# Binding the strand edge of a phenylacetic acid degradation-related protein

A tyrosine stands out at this site, lying on an exposed β-strand where a binder can pair with its backbone and cover its ring. It belongs to a phenylacetic acid degradation-related protein from Actinomycetes. Every structure and outcome here comes from prediction, and no binding has been measured.

Target: MSVSVEGTYQPYQPVICRRVSDFDWVADALDSGVPWVHSSGVVVDEVEATRAVCRLPDRPELHNHVGGPHAAMIFGLAETASGAVGLAAFGATAERAVPLVVTSTIHYRALARGPLTAEAVLARPAAEVLAELDAGTRPEFTVDVTVRDGQGKDCATVTVVWTLKPVRDRASAPQGD

Starting binder: MTITIRMPNASFFFFFFKYFLSFFLRQSFDDDDDDADLTLKIVYYYDDDDDDPTKIIVKFRNKYGREATIIFFFSR

Co-folded model of the target and the binder:
């Protein structure tokens, strides 16, 4: 630490003090925009260009009949994490395409205990999906999600297939009579 | 086994999905350790101009090959 005679000089600080991403807005968008995300207490721990980590708290109202996380809450957590990846990768397309879930495949592999984490990863480069959208198609993208319990055990794997449905422009829609 | 459910809109889907998932987990296993070997496939269908699904099909399969299909239709 140093203090200058002038009293205005600060000691050097590292350029990187914490993980900061261009996707910090994703957590707020999900919490404010999706009532279930807010009410369940799901939080976005990490968001990157093609990856996200979300966490489901260990709350009694989210439990099944034996005190573990209900299987539907595991699905909700995984779908939320896949949505976080979709926002990070394709949020810039919001004015020209609507993301819709096409298919989810869920494998419940082990009993889960305690709070859960879901790690979601985009299965192919976002640029390929965007190129297909730009070509006038309804591209699909897959997000692979792994759910782990509070002891680090893999409890479920989920594959969520999304599509980007182009918004009809004014030239294609009825305009007056 | 196939079950068809009609409901006013998709907002009710999660309530019934939660109920049936619990039901199939209990009905499909002899002991508690087997509930962790369950596969679900959920397919969403949309009309051209709708961003909400008009139909959802849930297919359930456990490790013993027991299968069920639940079809949700959403009225307008």
């Amino acid at each position: 630490m140093s203090v200058s005679v002038e009293g205005t000089y600060q000691p050097y600080q590292p350029v990187i003090c914490r993980r900061v991403s261009d996707f910090d807005w994703v957590a707020d968008a999900l919490d404010s925009g999706v009532p279930w995300v807010h009410s369940s207490g799901v939080v976005v721990d990490e968001v990157e260009a093609t990856r996200a980590v979300c966490r489901l708290p260990d709350r009694p109202e989210l439990h099944n009949h034996v005190g573990g996380p209900h299987a539907a809450m595991i699905f909700g957590l995984a779908e939320t994490a896949s949505g976080a990846v979709g926002l990070a990768a394709f949020g810039a397309t919001a004015e020209r395409a609507v993301p819709l879930v096409v298919t989810s495949t869920i494998h419940y592999r082990a009993l889960a205990r305690g709070p859960l984490t879901a790690e979601a990863v985009l299965a192919r480069p976002a640029a390929e999906v965007l190129a297909e959208l730009d070509a006038g198609t309804r591209p699909e993208f897959t997000v692979d999600v792994t759910v782990r319990d509070g002891q680090g055990k893999d409890c479920a794997t989920v594959t969520v297939v999304w599509t980007l449905k182009p918004v009809r422009d004014r030239a294609s829609a009825p305009q007056g009579d | 086994m196939t079950i068809t459910i009609r409901m006013p809109n998709a907002s009710f889907f999660f309530f019934f999905f939660k109920y049936f998932l619990s039901f199939f987990l209990r009905q499909s296993f002899d002991d508690d350790d087997d509930d962790a070997d369950l596969t679900l496939k959920i397919v969403y269908y949309y009309d051209d101009d709708d961003d909400d699904p008009t139909k959802i099909i849930v297919k359930f399969r456990n490790k013993y090959g027991r299968e069920a299909t639940i079809i949700f239709f959403f009225s307008r």

The binder's second strand pairs with the target's V102, S104, I106 and that tyrosine, Y108. Its first helix covers the target's A71, A72, M73 and F75, and a loop after the strand reaches L100 and K165. Changes always refer to the binder, and the residues they touch are the target's. Each variant is compared with the parent, the best design so far.

## 1. F14W + L40V + D51V

Helix residue F14 rests on A72 and M73, strand residue L40 pairs with I106 and touches Y108, and loop residue D51 forms a salt bridge with K165. The modelled interface improves, making this variant the parent.

W14 reaches F75, V40 keeps leucine's contacts, and V51 trades the salt bridge for L100. Added nonpolar contact and valine's preference for strands may both help, but their shares cannot be separated.

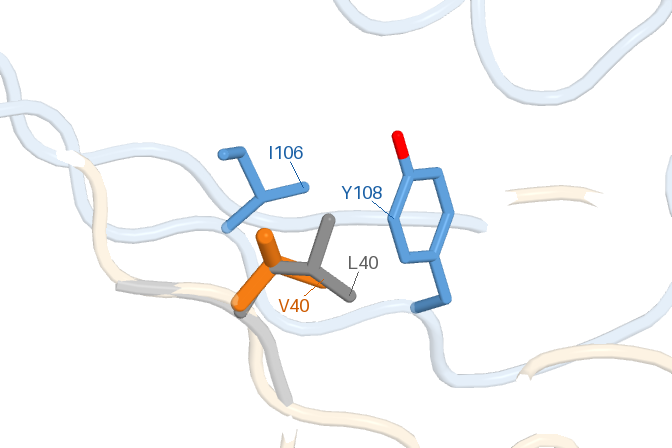
L40V beside the target's I106 and Y108, with the old side chain gray, the new one orange and target residues blue. Here and below, any dashes link polar atoms that lie close in one sampled model; the text follows the consensus of the predictions, so the two can differ.

## 2. K41R

K41, on the pairing strand, lies against T103. Computed binding stays level, and the parent stands. Arginine makes the same contact, so either long, positive side chain seems to serve.

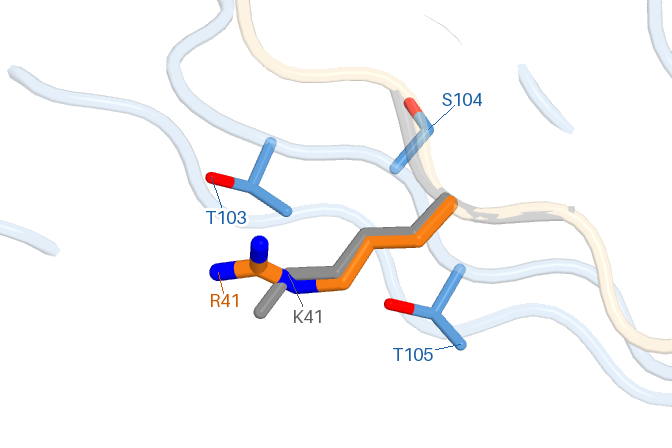
K41R with the target's T103, S104 and T105.

## 3. I42R + Y46R + D47G

I42 touches F75 and I106 and pairs with S104. In the following loop, Y46 covers L100 and V101 and hydrogen-bonds to the V101 backbone, while D47 only grazes K165. The variant comes out far behind in the prediction and is dropped.

No reliable binding position emerges, so its contacts are unknown. Charged arginines at two nonpolar patches are a plausible cause, though glycine may also loosen the loop.

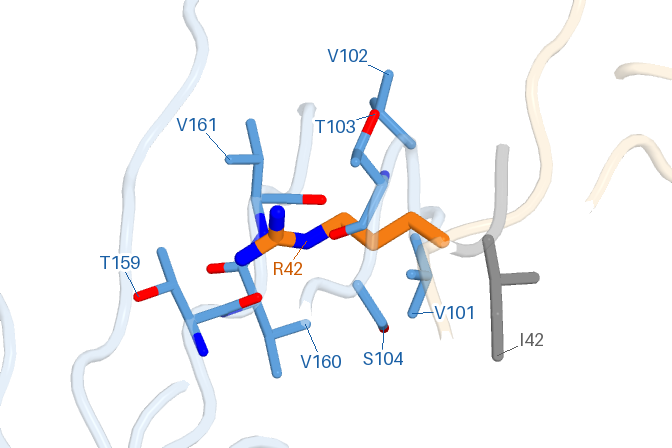
I42R, with the variant laid onto the parent's pose, near the target's V101, V102, T103 and S104.

## 4. D47S + D50A

These loop aspartates are peripheral, D47 skimming K165 and D50 skimming L100. The modelled interface is essentially unchanged, and neither change is kept. Both replacements remain at the fringe, which suggests the two charges contribute little.

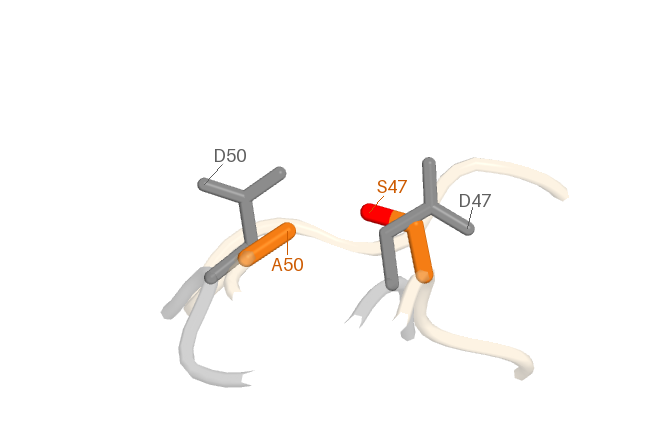
D47S and D50A, with no target residue close enough to be drawn.

## 5. L25Y

L25, on the first helix, leans on Y108. Computed binding goes up, and the variant becomes the parent.

Y25 touches both A71 and Y108, although the binder's S22 loses its hydrogen bond to H70. The broad ring probably fills the space between the target's helix and strand better than leucine does. As the only change, it earns the credit.

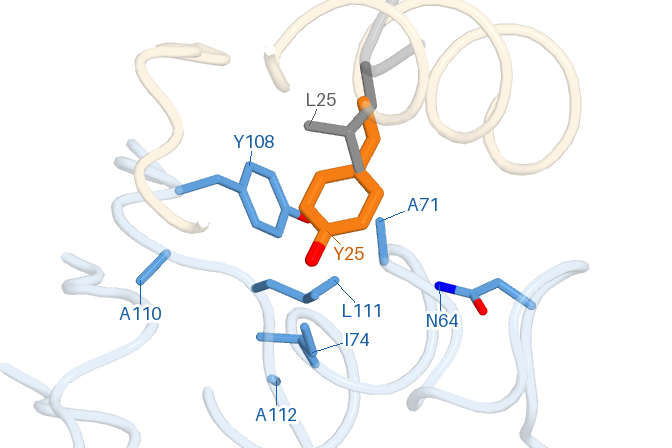
L25Y among the target's A71, Y108, A110 and L111.

## 6. D35S

D35, in the loop before the pairing strand, brushes R109 and A110. The prediction shows no real difference, so D35 stays. Serine is just as marginal, and the aspartate apparently gains little from the nearby arginine.

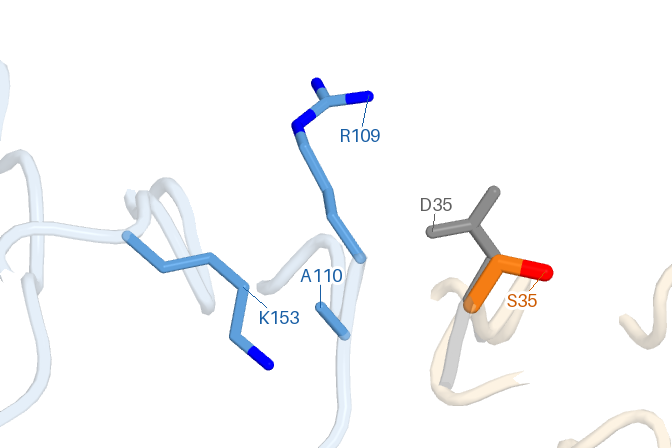
D35S near the target's R109, A110 and K153.

## 7. R26Q + F29Y

Helix residue R26 lies against H65, and F29, in the loop beyond, covers A110 and L111. This variant ties with the parent in the prediction and is set aside.

Q26 adds a hydrogen bond to H65. Y29 retains only L111, while the binder's A36 picks up A110 and its Y25 reaches L111. The contacts seem to be redistributed without net benefit.

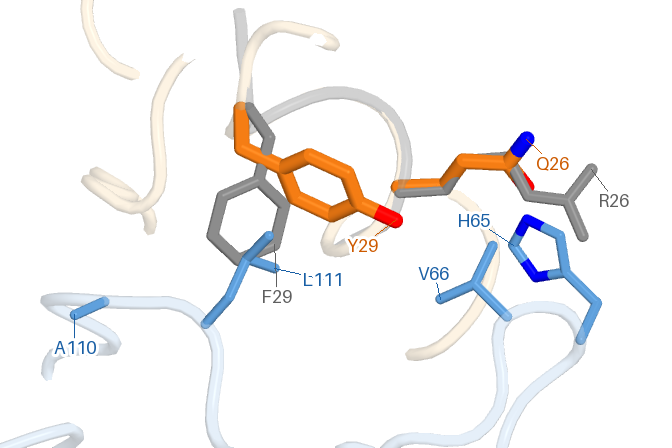
R26Q and F29Y with the target's H65, A110 and L111.

## 8. R26Q

Here R26, the neighbour of H65, changes alone. Computed binding holds steady, and the parent is retained. Glutamine again hydrogen-bonds to H65, perhaps gaining little because it merely replaces bonds to water. The result also suggests that F29Y is close to neutral.

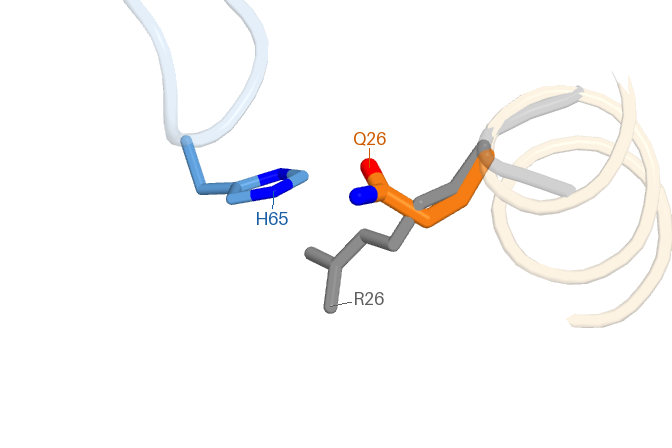
R26Q beside the target's H65.

## 9. A36V + V43T

Loop residue A36 touches R109 and bonds to it backbone to backbone, while strand residue V43 hardly reaches V102 and T103. The pair comes out ahead in the prediction and is carried into a new parent.

V36 keeps the backbone bond and spreads across Y108, R109, A110 and L111, and T43 settles against T103. The binder's Y25 gains L111, while its R26 leaves H65 and its D34 stops resting on L111. Valine's fuller fit is an attractive explanation, but threonine also suits a strand, and neither is tested alone.

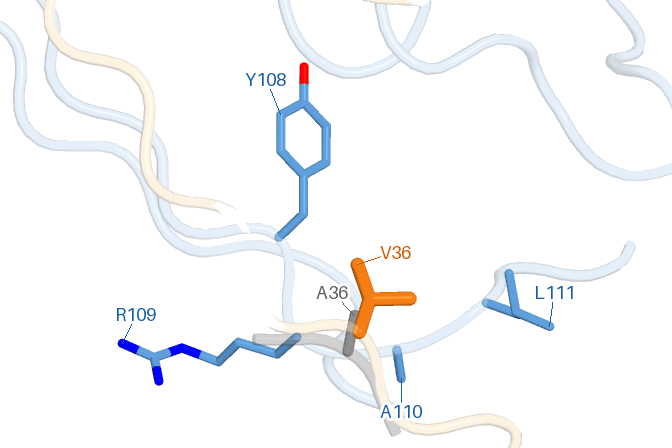
A36V against the target's Y108, R109, A110 and L111.

## 10. L21F + Y25V + D48N

On the helix, L21 touches A71, A72 and Y108, and Y25 spans A71, Y108 and L111. The backbone of loop residue D48 bonds to K165. The modelled interface deteriorates sharply, and the variant is discarded.

V25 holds no lasting contact and F21 loses A72, while N48 keeps the backbone bond and the binder's S22 regains H70. Losing the tyrosine is the likeliest cause, given the gain from L25Y, though phenylalanine may add to the cost.

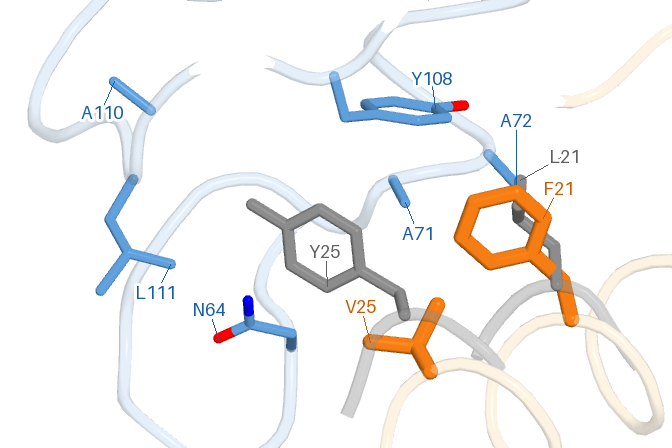
L21F and Y25V near the target's A71, A72, Y108 and L111.

## 11. K18S + D35S

Helix residue K18 rests on A72, and D35 sits at the margin of R109 and A110. Computed binding is about the same, so the parent remains.

Both serines make only glancing contact. The binder's Y25 and V36 lose L111, while its D34 gains that contact and gives up a salt bridge with K153. None of these interactions looks decisive.

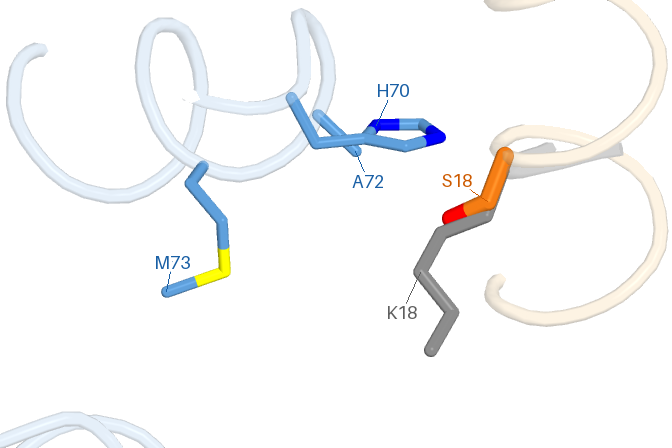
K18S near the target's H70, A72 and M73.

## 12. F17L + D35S

F17 meets F75 from the helix, and D35 again only skirts R109 and A110. The prediction puts this variant on a par with the parent, which is kept.

L17 still touches F75, so an aromatic ring seems unnecessary here. S35 stays peripheral, the shifts around L111 and K153 recur, and the binder's R26 returns to H65.

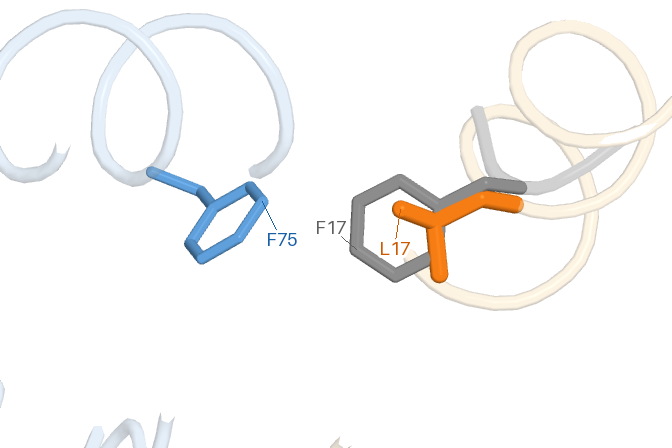
F17L beside the target's F75.

## 13. W14L + F17Y + D48E

W14 covers A72 and F75, F17 also touches F75, and D48 bonds to K165 through its backbone. Computed binding goes down, and the changes are not adopted.

Y17 and E48 preserve their predecessors' contacts, but L14 has no consistent partner. Leucine is probably too small to reach across this patch, although the tyrosine's added hydroxyl could also matter.

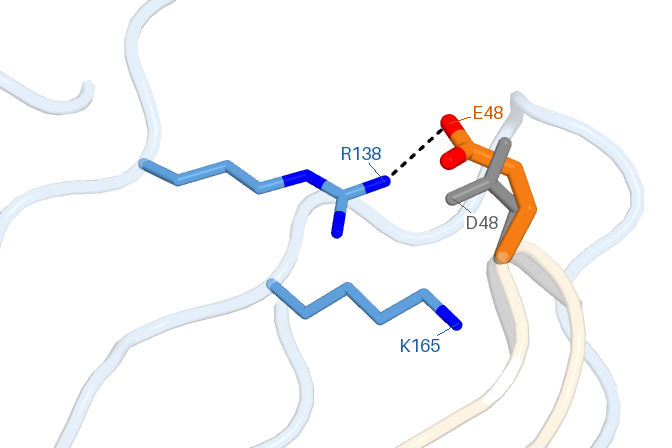
D48E near the target's R138 and K165.

## 14. K18P + D34E + D50P

K18 lies on A72. Loop residue D34 has a backbone bond with L111 and a salt bridge with K153, and the backbone of D50 now bonds to K165. The modelled interface neither gains nor loses appreciably, leaving the parent in place.

E34 keeps both interactions and P18 still touches A72, but P50 drifts out of contact and the binder's W14 loses A72. Proline usually strains a helix, and the contacts do not explain its tolerance at position 18.

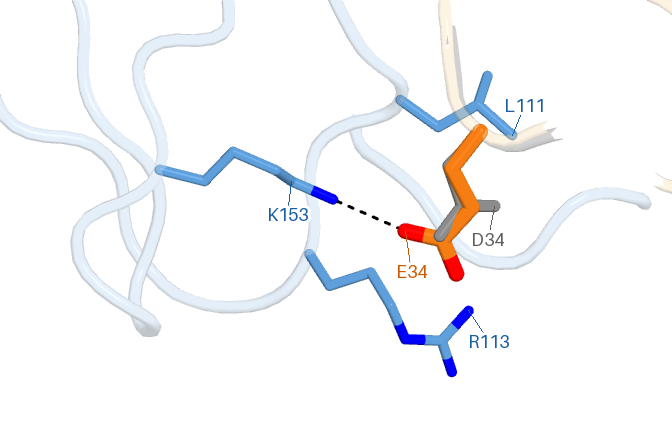
D34E with the target's L111, R113 and K153.

## 15. L21F + V36G + Y46H

L21 sits among A71, A72 and Y108, V36 lines the stretch from Y108 to L111, and Y46 holds L100 and V101. The variant falls behind in the prediction and is not kept.

G36 loses the backbone bond to R109 and nearly all contact, and H46 keeps only L100. F21 adds F75, but the binder's W14 and K18 come off A72. Weaker anchoring at both ends of the strand may outweigh scattered new contacts, and phenylalanine may crowd the helix.

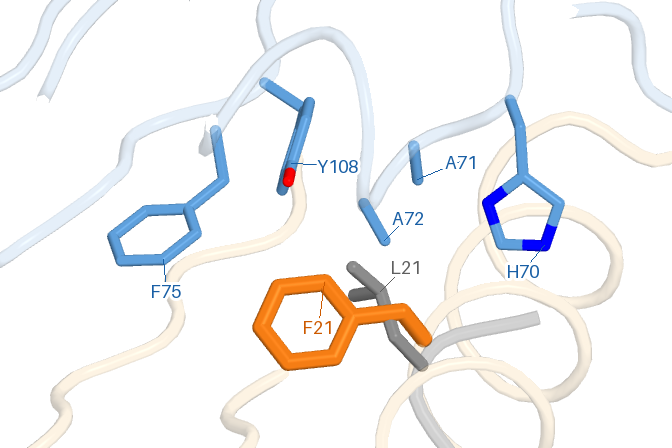
L21F among the target's A71, A72, F75 and Y108.

## The resulting design

The best design is variant 9, carrying F14W + L25Y + A36V + L40V + V43T + D51V. It comes out far ahead of the start in the prediction, with a confidently modelled interface.

Final binder: MTITIRMPNASFFWFFFKYFLSFFYRQSFDDDDDDVDLTVKITYYYDDDDVDPTKIIVKFRNKYGREATIIFFFSR

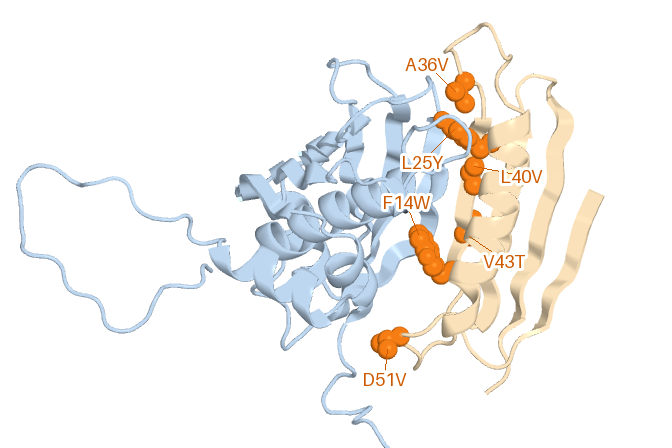
The final complex, with the target pale blue, the binder pale orange and side chains that differ from the start as orange spheres.

## What this target wants

The predictions favor a binder strand that pairs through positions 38, 40, 42 and 44 with the target's Y108, I106, S104 and V102, with nonpolar side chains at 38, 40 and 42. At its ends, they favor a compact hydrophobic residue at 36 and tyrosine at 46, over the target's L100 and V101. Threonine at 43 and valine at 51 accompany predicted gains, but only alongside other changes.

On the binder's helix, the clearest preference is tyrosine at 25, against the target's A71 and Y108. Tryptophan at 14 appears to suit the target's A72 and F75, leucine is the safer choice at 21, and either leucine or phenylalanine serves at 17.

Binder positions 18, 26, 35, 41 and 50 accept the substitutions tried with little predicted effect. The models argue against shrinking 14, 25 or 36, putting arginine at 42, or replacing the tyrosine at 46, although each warning comes from variants with several changes. Overall, they favor nonpolar coverage along an intact strand pairing over extra polar contacts at the rim.